Side-chain changes in a nanobody designed against a DUF2442 domain-containing protein

The target is a bacterial DUF2442 domain-containing protein.

Target sequence: MNPRVKAVKARDDYKLEITFSNGEVGMYDCSPLLNFGVFTELKDKIYFQQARAAHGTVVWPHEQDICPDTSYLDSVKIKKSPNKSLQRTGTKSRASTEFCRSAK

Starting nanobody, numbered sequentially along the chain: EVKLVESGGGLVQPGGSLRLSCAASGSISIFQIMGWYRQTPGKQRDLVADILSSGRTAYGDSVKGRFTISRDNTKNTVYLQMNSLKPEDTAVYYCYGFRHRHGQYWGQGTQVTVSS

Modelled complex:
Amino acid sequence: MNPRVKAVKARDDYKLEITFSNGEVGMYDCSPLLNFGVFTELKDKIYFQQARAAHGTVVWPHEQDICPDTSYLDSVKIKKSPNKSLQRTGTKSRASTEFCRSAK
Amino acid sequence: EVKLVESGGGLVQPGGSLRLSCAASGSISIFQIMGWYRQTPGKQRDLVADILSSGRTAYGDSVKGRFTISRDNTKNTVYLQMNSLKPEDTAVYYCYGFRHRHGQYWGQGTQVTVSS
Repeated sequence: MNPRVKAVKARDDYKLEITFSNGEVGMYDCSPLLNFGVFTELKDKIYFQQARAAHGTVVWPHEQDICPDTSYLDSVKIKKSPNKSLQRTGTKSRASTEFCRSAK
Repeated sequence: EVKLVESGGGLVQPGGSLRLSCAASGSISIFQIMGWYRQTPGKQRDLVADILSSGRTAYGDSVKGRFTISRDNTKNTVYLQMNSLKPEDTAVYYCYGFRHRHGQYWGQGTQVTVSS
């Protein structure tokens, strides 16, 4: 099971700095999402900055969320915890077809 | 490459119902978001409804309470149940999907006409 979102900090360039449950920190780029569906509301930077961690992922006030697995797998890792929990490589080595499973 | 094909459009009287289907040529579990836009001539596409990978749904204000989006992963199909249809719902309805890092997918559209 991939690490879950523990904390999030929205930047002013449509990127999220995400702290994961295993202590890793990643940068998730939301800019490709901004033209689709309810994610178009994220173009408002004041609204975008209301991102919060909930239910193991990133959520906005009008119930936009991102896939928990892709929040981790598609983030560019920028720092790691010195005391990380080990994650089995098989749980995150799947092709993109299983990246958008619901978090439990 | 996954292709999206809409069906179920047609002519219906006000107050009537239609169910649109969006069949994918591959697994729909790959999409961060899937849903429906509609377009009338000379206007931009408007969001109708979408469903996120988590299963959460959202609706445009003008269709809330009348339309329901759902998905069936075993049939690789997204549905739009449209009830209490109004002449203002007349449009071409487009199925769409978005896959992070892979891009956008659009169907060819299906016409819905609500007229007495």

All structures and effects on binding come from computational prediction, not from measurement.

Mutant 1. The starting nanobody, the first reference, receives Q32->I and H100->L. In CDR1, Q32 grazes several target residues, including L33, F39 and T70. In CDR3, H100 lies against target Y28 and hydrogen-bonds to target D74 and the D29 backbone. Here the pair lowers predicted binding. No reliable pose emerges; losing polar groups may matter, but the two changes cannot be separated.

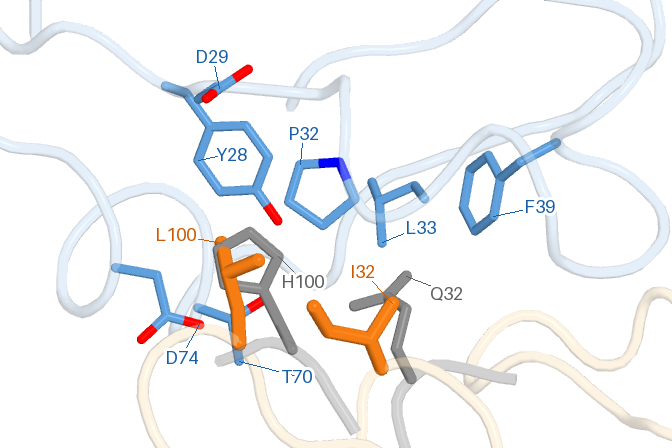
Q32->I and H100->L, with old side chains in gray, new ones in orange, and target residues including Y28, L33, T70 and D74 in blue. Throughout, dashed lines are the polar contacts of just the one model drawn; the discussion ignores those that don't recur across predictions.

Mutant 2. S29->H alters a CDR1 residue that brushes target C100, and H102->T a CDR3 residue with no stable target contact. The modelled effect on binding is a probable impairment. The mutant cannot be placed with confidence, and the sparse original contacts do not explain why.

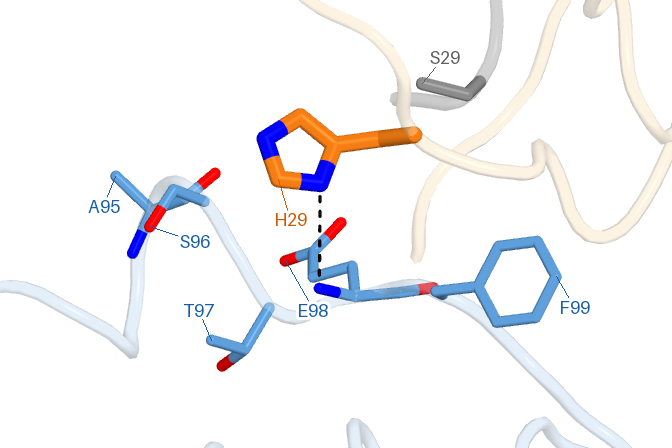
S29->H beside target residues A95 to F99.

Mutant 3. S29->L replaces the same serine, at the margin of target C100. This binder is a stronger predicted hit than the reference and takes its place. L29 only skims target F99 and C100, so the benefit may come from a shift in the wider interface. Binder I33 gains contact with target V38, and binder D50 and R56 gain hydrogen bonds to the backbones of target G37 and H62, respectively. Binder Y37 and L47 lose their interactions with target G37, and binder L52 leaves target Q64.

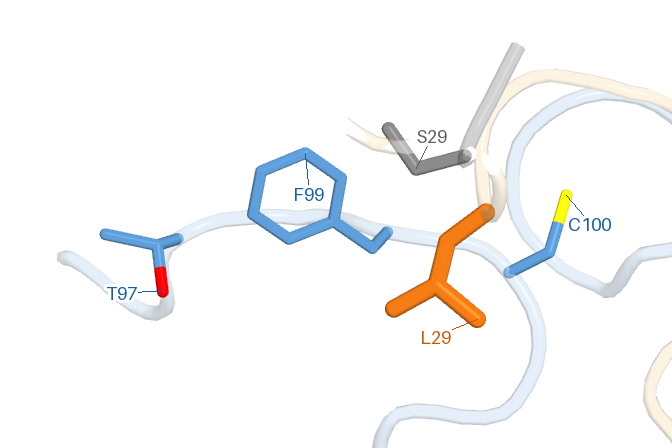
S29->L with target T97, F99 and C100.

Mutant 4. Q32->R changes a glutamine that now rests on target L33 and hydrogen-bonds to target T70. Here the change sharply lowers predicted binding. The pose is uncertain, but a long, charged side chain plausibly fits poorly in this partly nonpolar site.

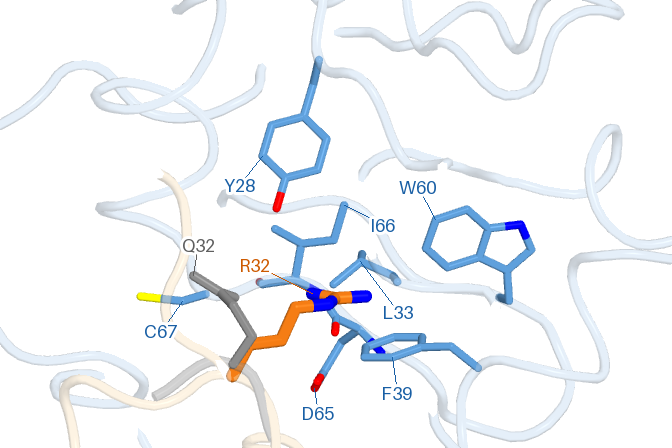
Q32->R overlaid on the reference pose, with target L33, F39, D65 and C67.

Mutant 5. S53->R affects a CDR2 serine in marginal contact with target C100. The computed effect is a probable large impairment. No dependable pose results; arginine may need more room than this spot offers.

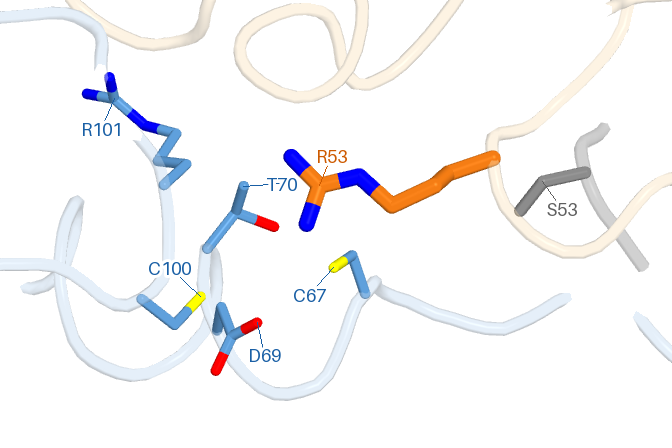
S53->R near target C67, D69, T70 and C100.

Mutant 6. S54->W is combined with R101->Y. In CDR2, S54 grazes target D65, while binder R101 in CDR3 lies against target D74 and hydrogen-bonds to its backbone. This binder is a much weaker predicted hit than the reference. Its placement is unresolved, and either added bulk at position 54 or loss of positive charge beside target D74 could be responsible.

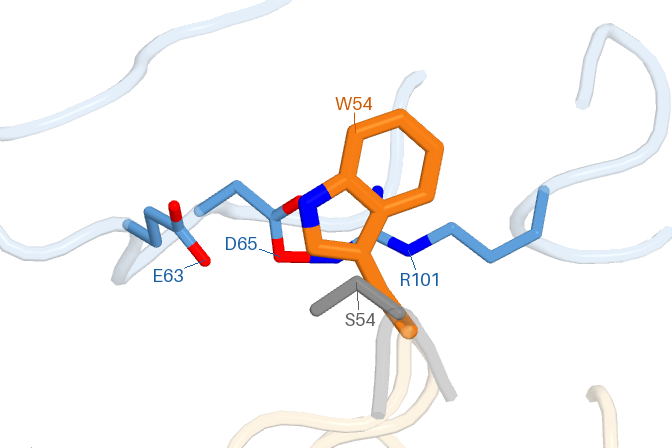
S54->W overlaid on the reference pose, with target E63, D65 and R101.

Mutant 7. S54->Y and H100->Y replace the serine near target D65 and the histidine that meets target Y28, D74 and the D29 backbone. Here the two tyrosines greatly lower expected binding. The complex is not reliably modelled. Both changes enlarge a side chain, so crowding at either site is possible.

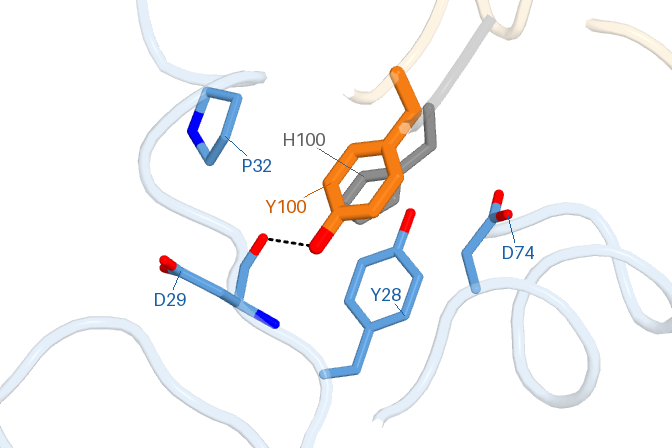
H100->Y with target Y28, D29, P32 and D74.

Mutant 8. S54->P changes only the serine that lightly contacts target D65. The prediction is a probable severe impairment. There is no trustworthy pose, but proline removes both the hydroxyl and the backbone NH and restricts the loop, any of which could matter beside an aspartate.

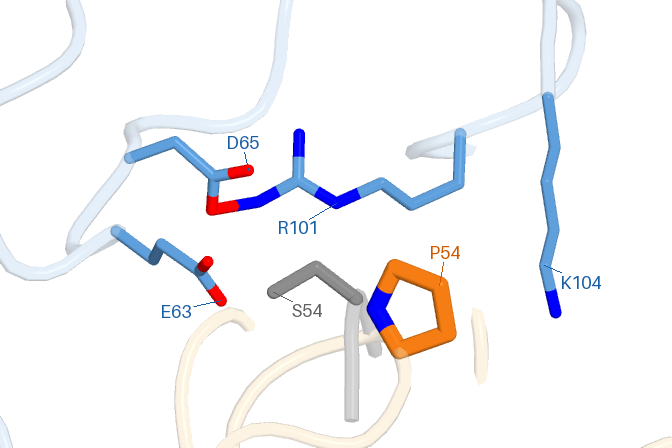
S54->P overlaid on the reference pose, with target E63, D65, R101 and K104.

Mutant 9. I33->F alters a CDR1 residue nestled against target F36, V38 and F39. This binder is a weaker predicted hit than the reference. Its new contacts are uncertain. Phenylalanine keeps the nonpolar character, which points to size or shape as the difficulty.

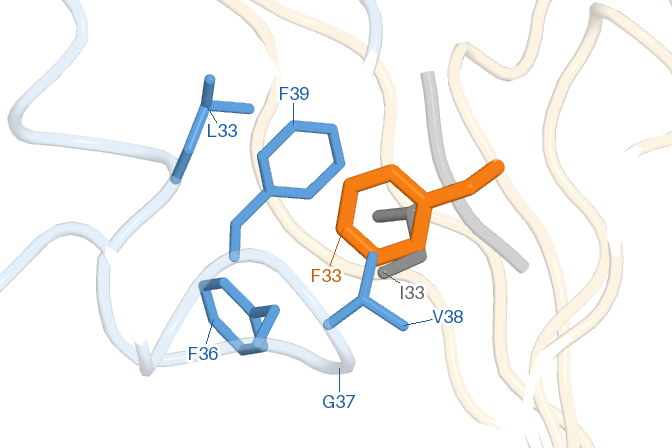
I33->F with target L33 and F36 to F39.

Mutant 10. D50->G removes a CDR2 side chain at a position that hydrogen-bonds to the backbone of target G37 and V38. Here the change strongly lowers computed binding. No clear pose remains, consistent with the carboxylate anchoring this target loop through its backbone NH groups.

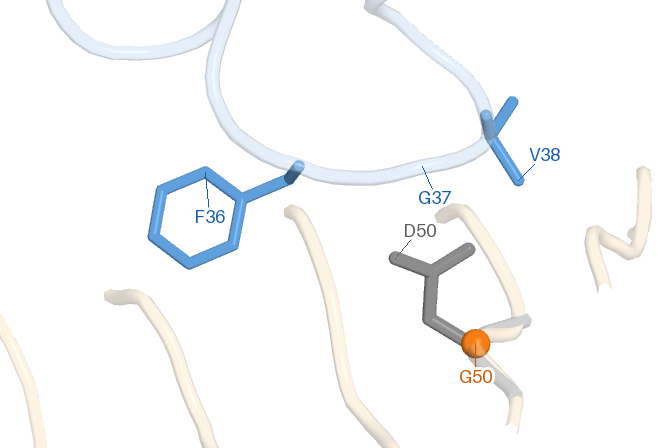
D50->G overlaid on the reference pose, with target F36, G37 and V38.

Mutant 11. Q32->L accompanies Y96->W. Binder Q32 touches target L33 and hydrogen-bonds to target T70, and Y96 in CDR3 leans on target F36. The modelled effect is a probable large impairment. With the pose undetermined, the lost amide and the larger ring are both candidate causes.

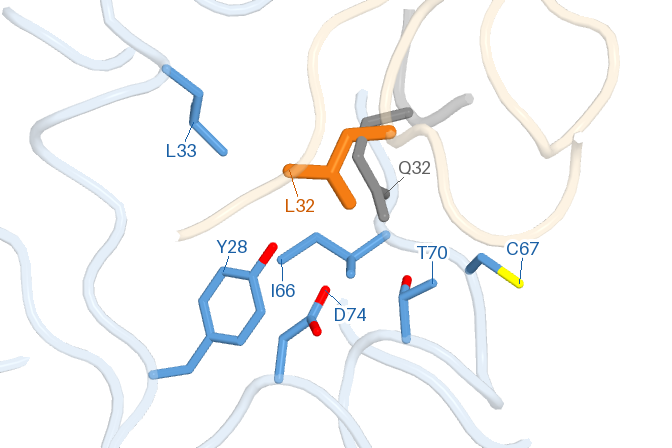
Q32->L among target Y28, L33, C67 and T70.

Mutant 12. I33->S is paired with R56->Q. Binder I33 contacts target F36, V38 and F39, while R56 in CDR2 lies along target E63 and hydrogen-bonds to the target H62 backbone. This binder is a far weaker predicted hit than the reference. It has no reliable placement. Serine probably covers the nonpolar loop poorly, although the change at position 56 may contribute.

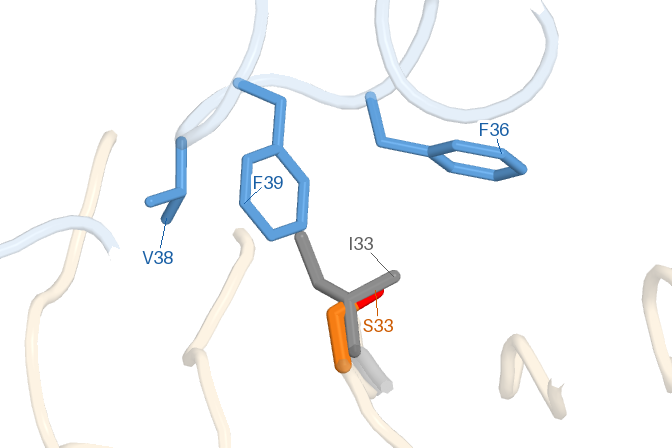
I33->S overlaid on the reference pose, with target F36, V38 and F39.

Mutant 13. I33->V shortens by one carbon the side chain facing target F36, V38 and F39. Here the change raises predicted binding, and it joins L29 in the reference. V33 retains target F36 and F39 but no longer rests on V38. No added contact explains the gain; a smaller nonpolar residue may simply fit more easily.

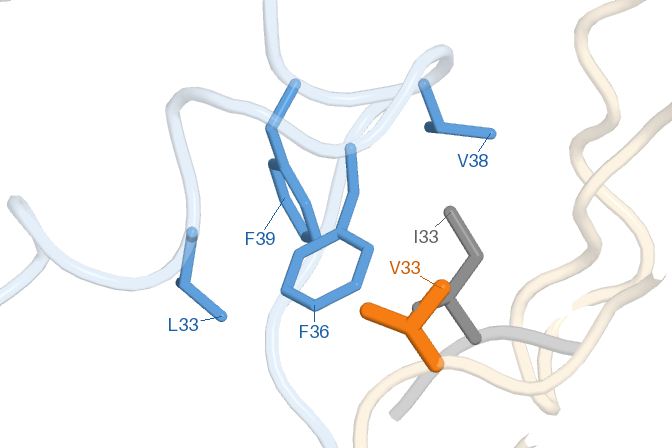
I33->V with target L33, F36, V38 and F39.

Mutant 14. A58->L and F98->V are made together. In CDR2, A58 sits on target G37 and V38, and in CDR3, F98 covers target P32, L33 and F36. The computed effect is a probable impairment. L58 keeps the same partners, whereas V98 reaches only target F36. Binder V33 loses target F36, although binder Q32 and H100 pick up target L33 and P32, respectively. Reduced aromatic coverage is a plausible cause, but it is not isolated.

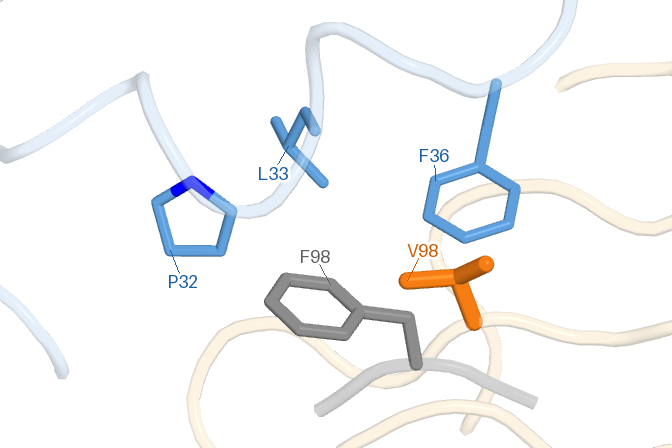
F98->V with target P32, L33 and F36.

Mutant 15. Q32->K replaces a glutamine that, in the current reference, touches target F39 and hydrogen-bonds to target T70 and the D65 and C67 backbones. Here the change sharply lowers expected binding. The pose is unresolved. An amide both donates and accepts hydrogen bonds, whereas lysine and arginine are charged donors, which may explain why both fare badly.

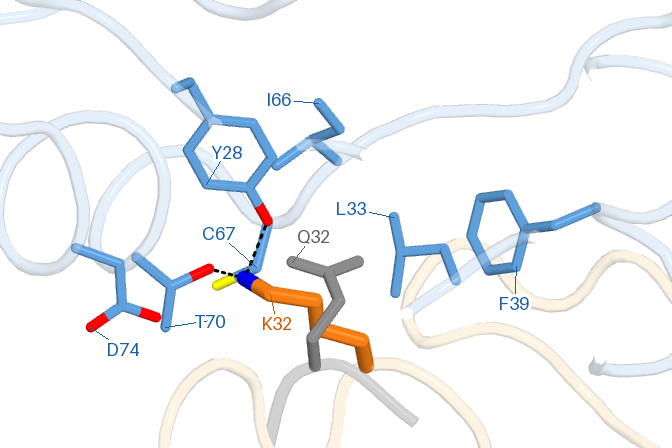
Q32->K among target L33, F39, C67 and T70.

Mutant 16. V33->S and S54->A alter the valine against target F36 and F39 and the serine that now hydrogen-bonds to target D65. The prediction is a probable major impairment. No dependable complex emerges, and the cost could lie in lost nonpolar packing, the missing hydroxyl at position 54, or both.

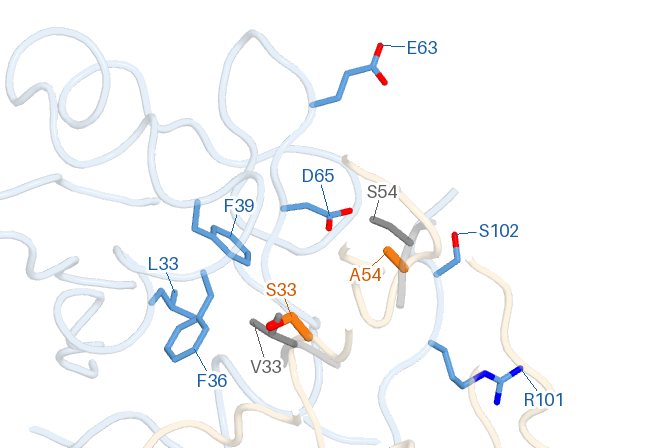
V33->S and S54->A with target F36, F39, E63 and D65.

Mutant 17. R56->F is combined with H100->S. Binder R56 contacts target E63 and the H62 backbone, and binder H100 contacts target Y28, D74 and the D29 backbone. This binder is a much stronger predicted hit than the reference, and both changes are carried forward. F56 spreads over target V38, H62, E63 and Q64, while S100 hydrogen-bonds to target D74. Binder R99 gains a salt bridge to target E98, and binder Q32 and V33 reach target C100 and V38, respectively, although binder F98 loses target P32 and L33. Broader packing by the ring and a compact polar partner for the aspartate may both help.

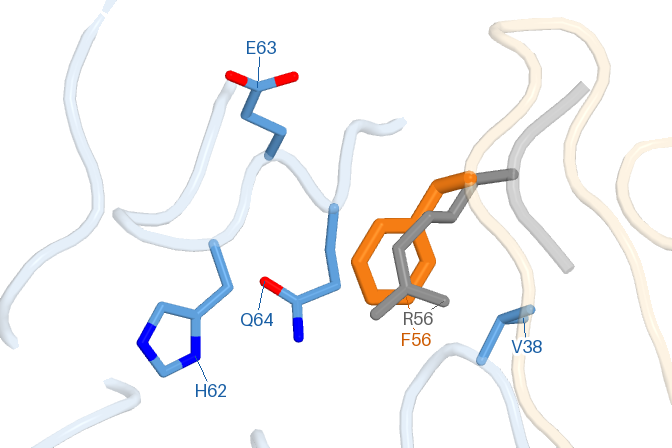
R56->F with target V38, H62, E63 and Q64.

Mutant 18. Q104->T shortens a CDR3 residue that just reaches target F36. Here the change keeps predicted binding about steady, and it is not retained. T104 has no persistent target contact, suggesting a peripheral position. Elsewhere, binder L29 meets target S102 and binder S53 and S54 hydrogen-bond to the target R101 backbone, while binder Q32 loses target C100.

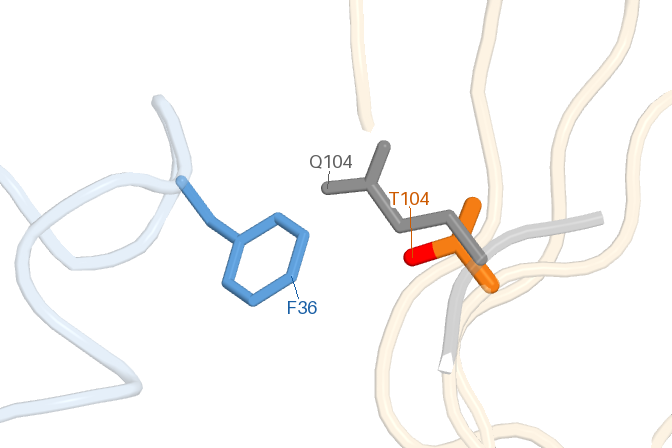
Q104->T beside target F36.

Mutant 19. S53->P accompanies R99->N. Binder S53 rests on target C100 and hydrogen-bonds to its backbone, and R99 in CDR3 forms the salt bridge with target E98. The modelled effect is a probable improvement, and both changes are kept. P53 stays against target C100, while N99 only grazes target E98. Two polar interactions disappear, so the contacts do not explain the gain. Proline may steady CDR2, but neither change is tested alone.

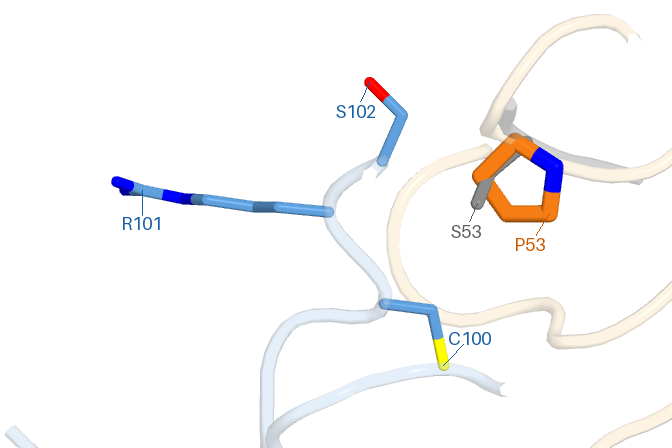
S53->P with target C100, R101 and S102.

The best design overall is mutant 19, which carries S29->L, I33->V, S53->P, R56->F, R99->N and H100->S. Its interface is confidently modelled, and its predicted binding is far better than that of the starting nanobody.

Final sequence: EVKLVESGGGLVQPGGSLRLSCAASGSILIFQVMGWYRQTPGKQRDLVADILPSGFTAYGDSVKGRFTISRDNTKNTVYLQMNSLKPEDTAVYYCYGFNSRHGQYWGQGTQVTVSS

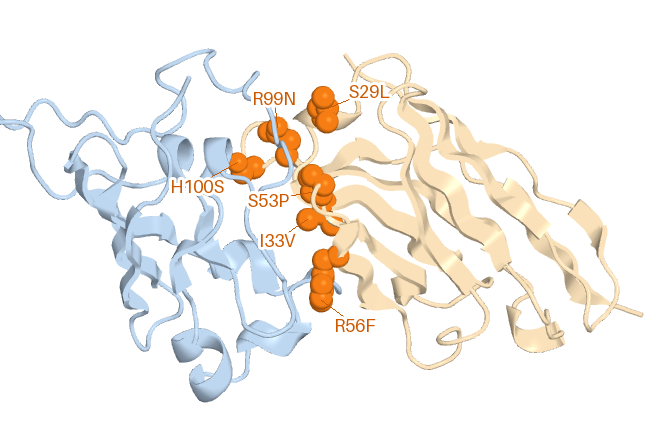
The final complex, with the target in pale blue, the binder in pale orange and side chains that differ from the start as orange spheres.

The predictions favor a binder that surrounds the target loop from F36 to F39 with nonpolar side chains while hydrogen-bonding to its backbone. Binder V33, L52, A58, Y96 and F98 provide the packing, and D50 provides the hydrogen bonds. Position 33 does best with a small branched residue, valine ranking above isoleucine and phenylalanine below it. Glutamine is preferred at binder position 32, beside target T70, and leucine at 29, beside target C100.

Around this core, the favored design has binder S54 bonded to target D65 and binder R101 in a salt bridge with target D74. Paired changes also support an aromatic ring at binder position 56, across target V38 and H62 to Q64, a small polar residue at 100, and proline at 53 together with asparagine at 99.

The predictions argue against positive side chains at binder position 32, arginine at 53, proline at 54 and removal of the D50 carboxylate. Less certainly, because these changes occur only in pairs, they also disfavor aliphatic residues at 32, serine at 33, bulky rings at 54 and loss of the ring at 98.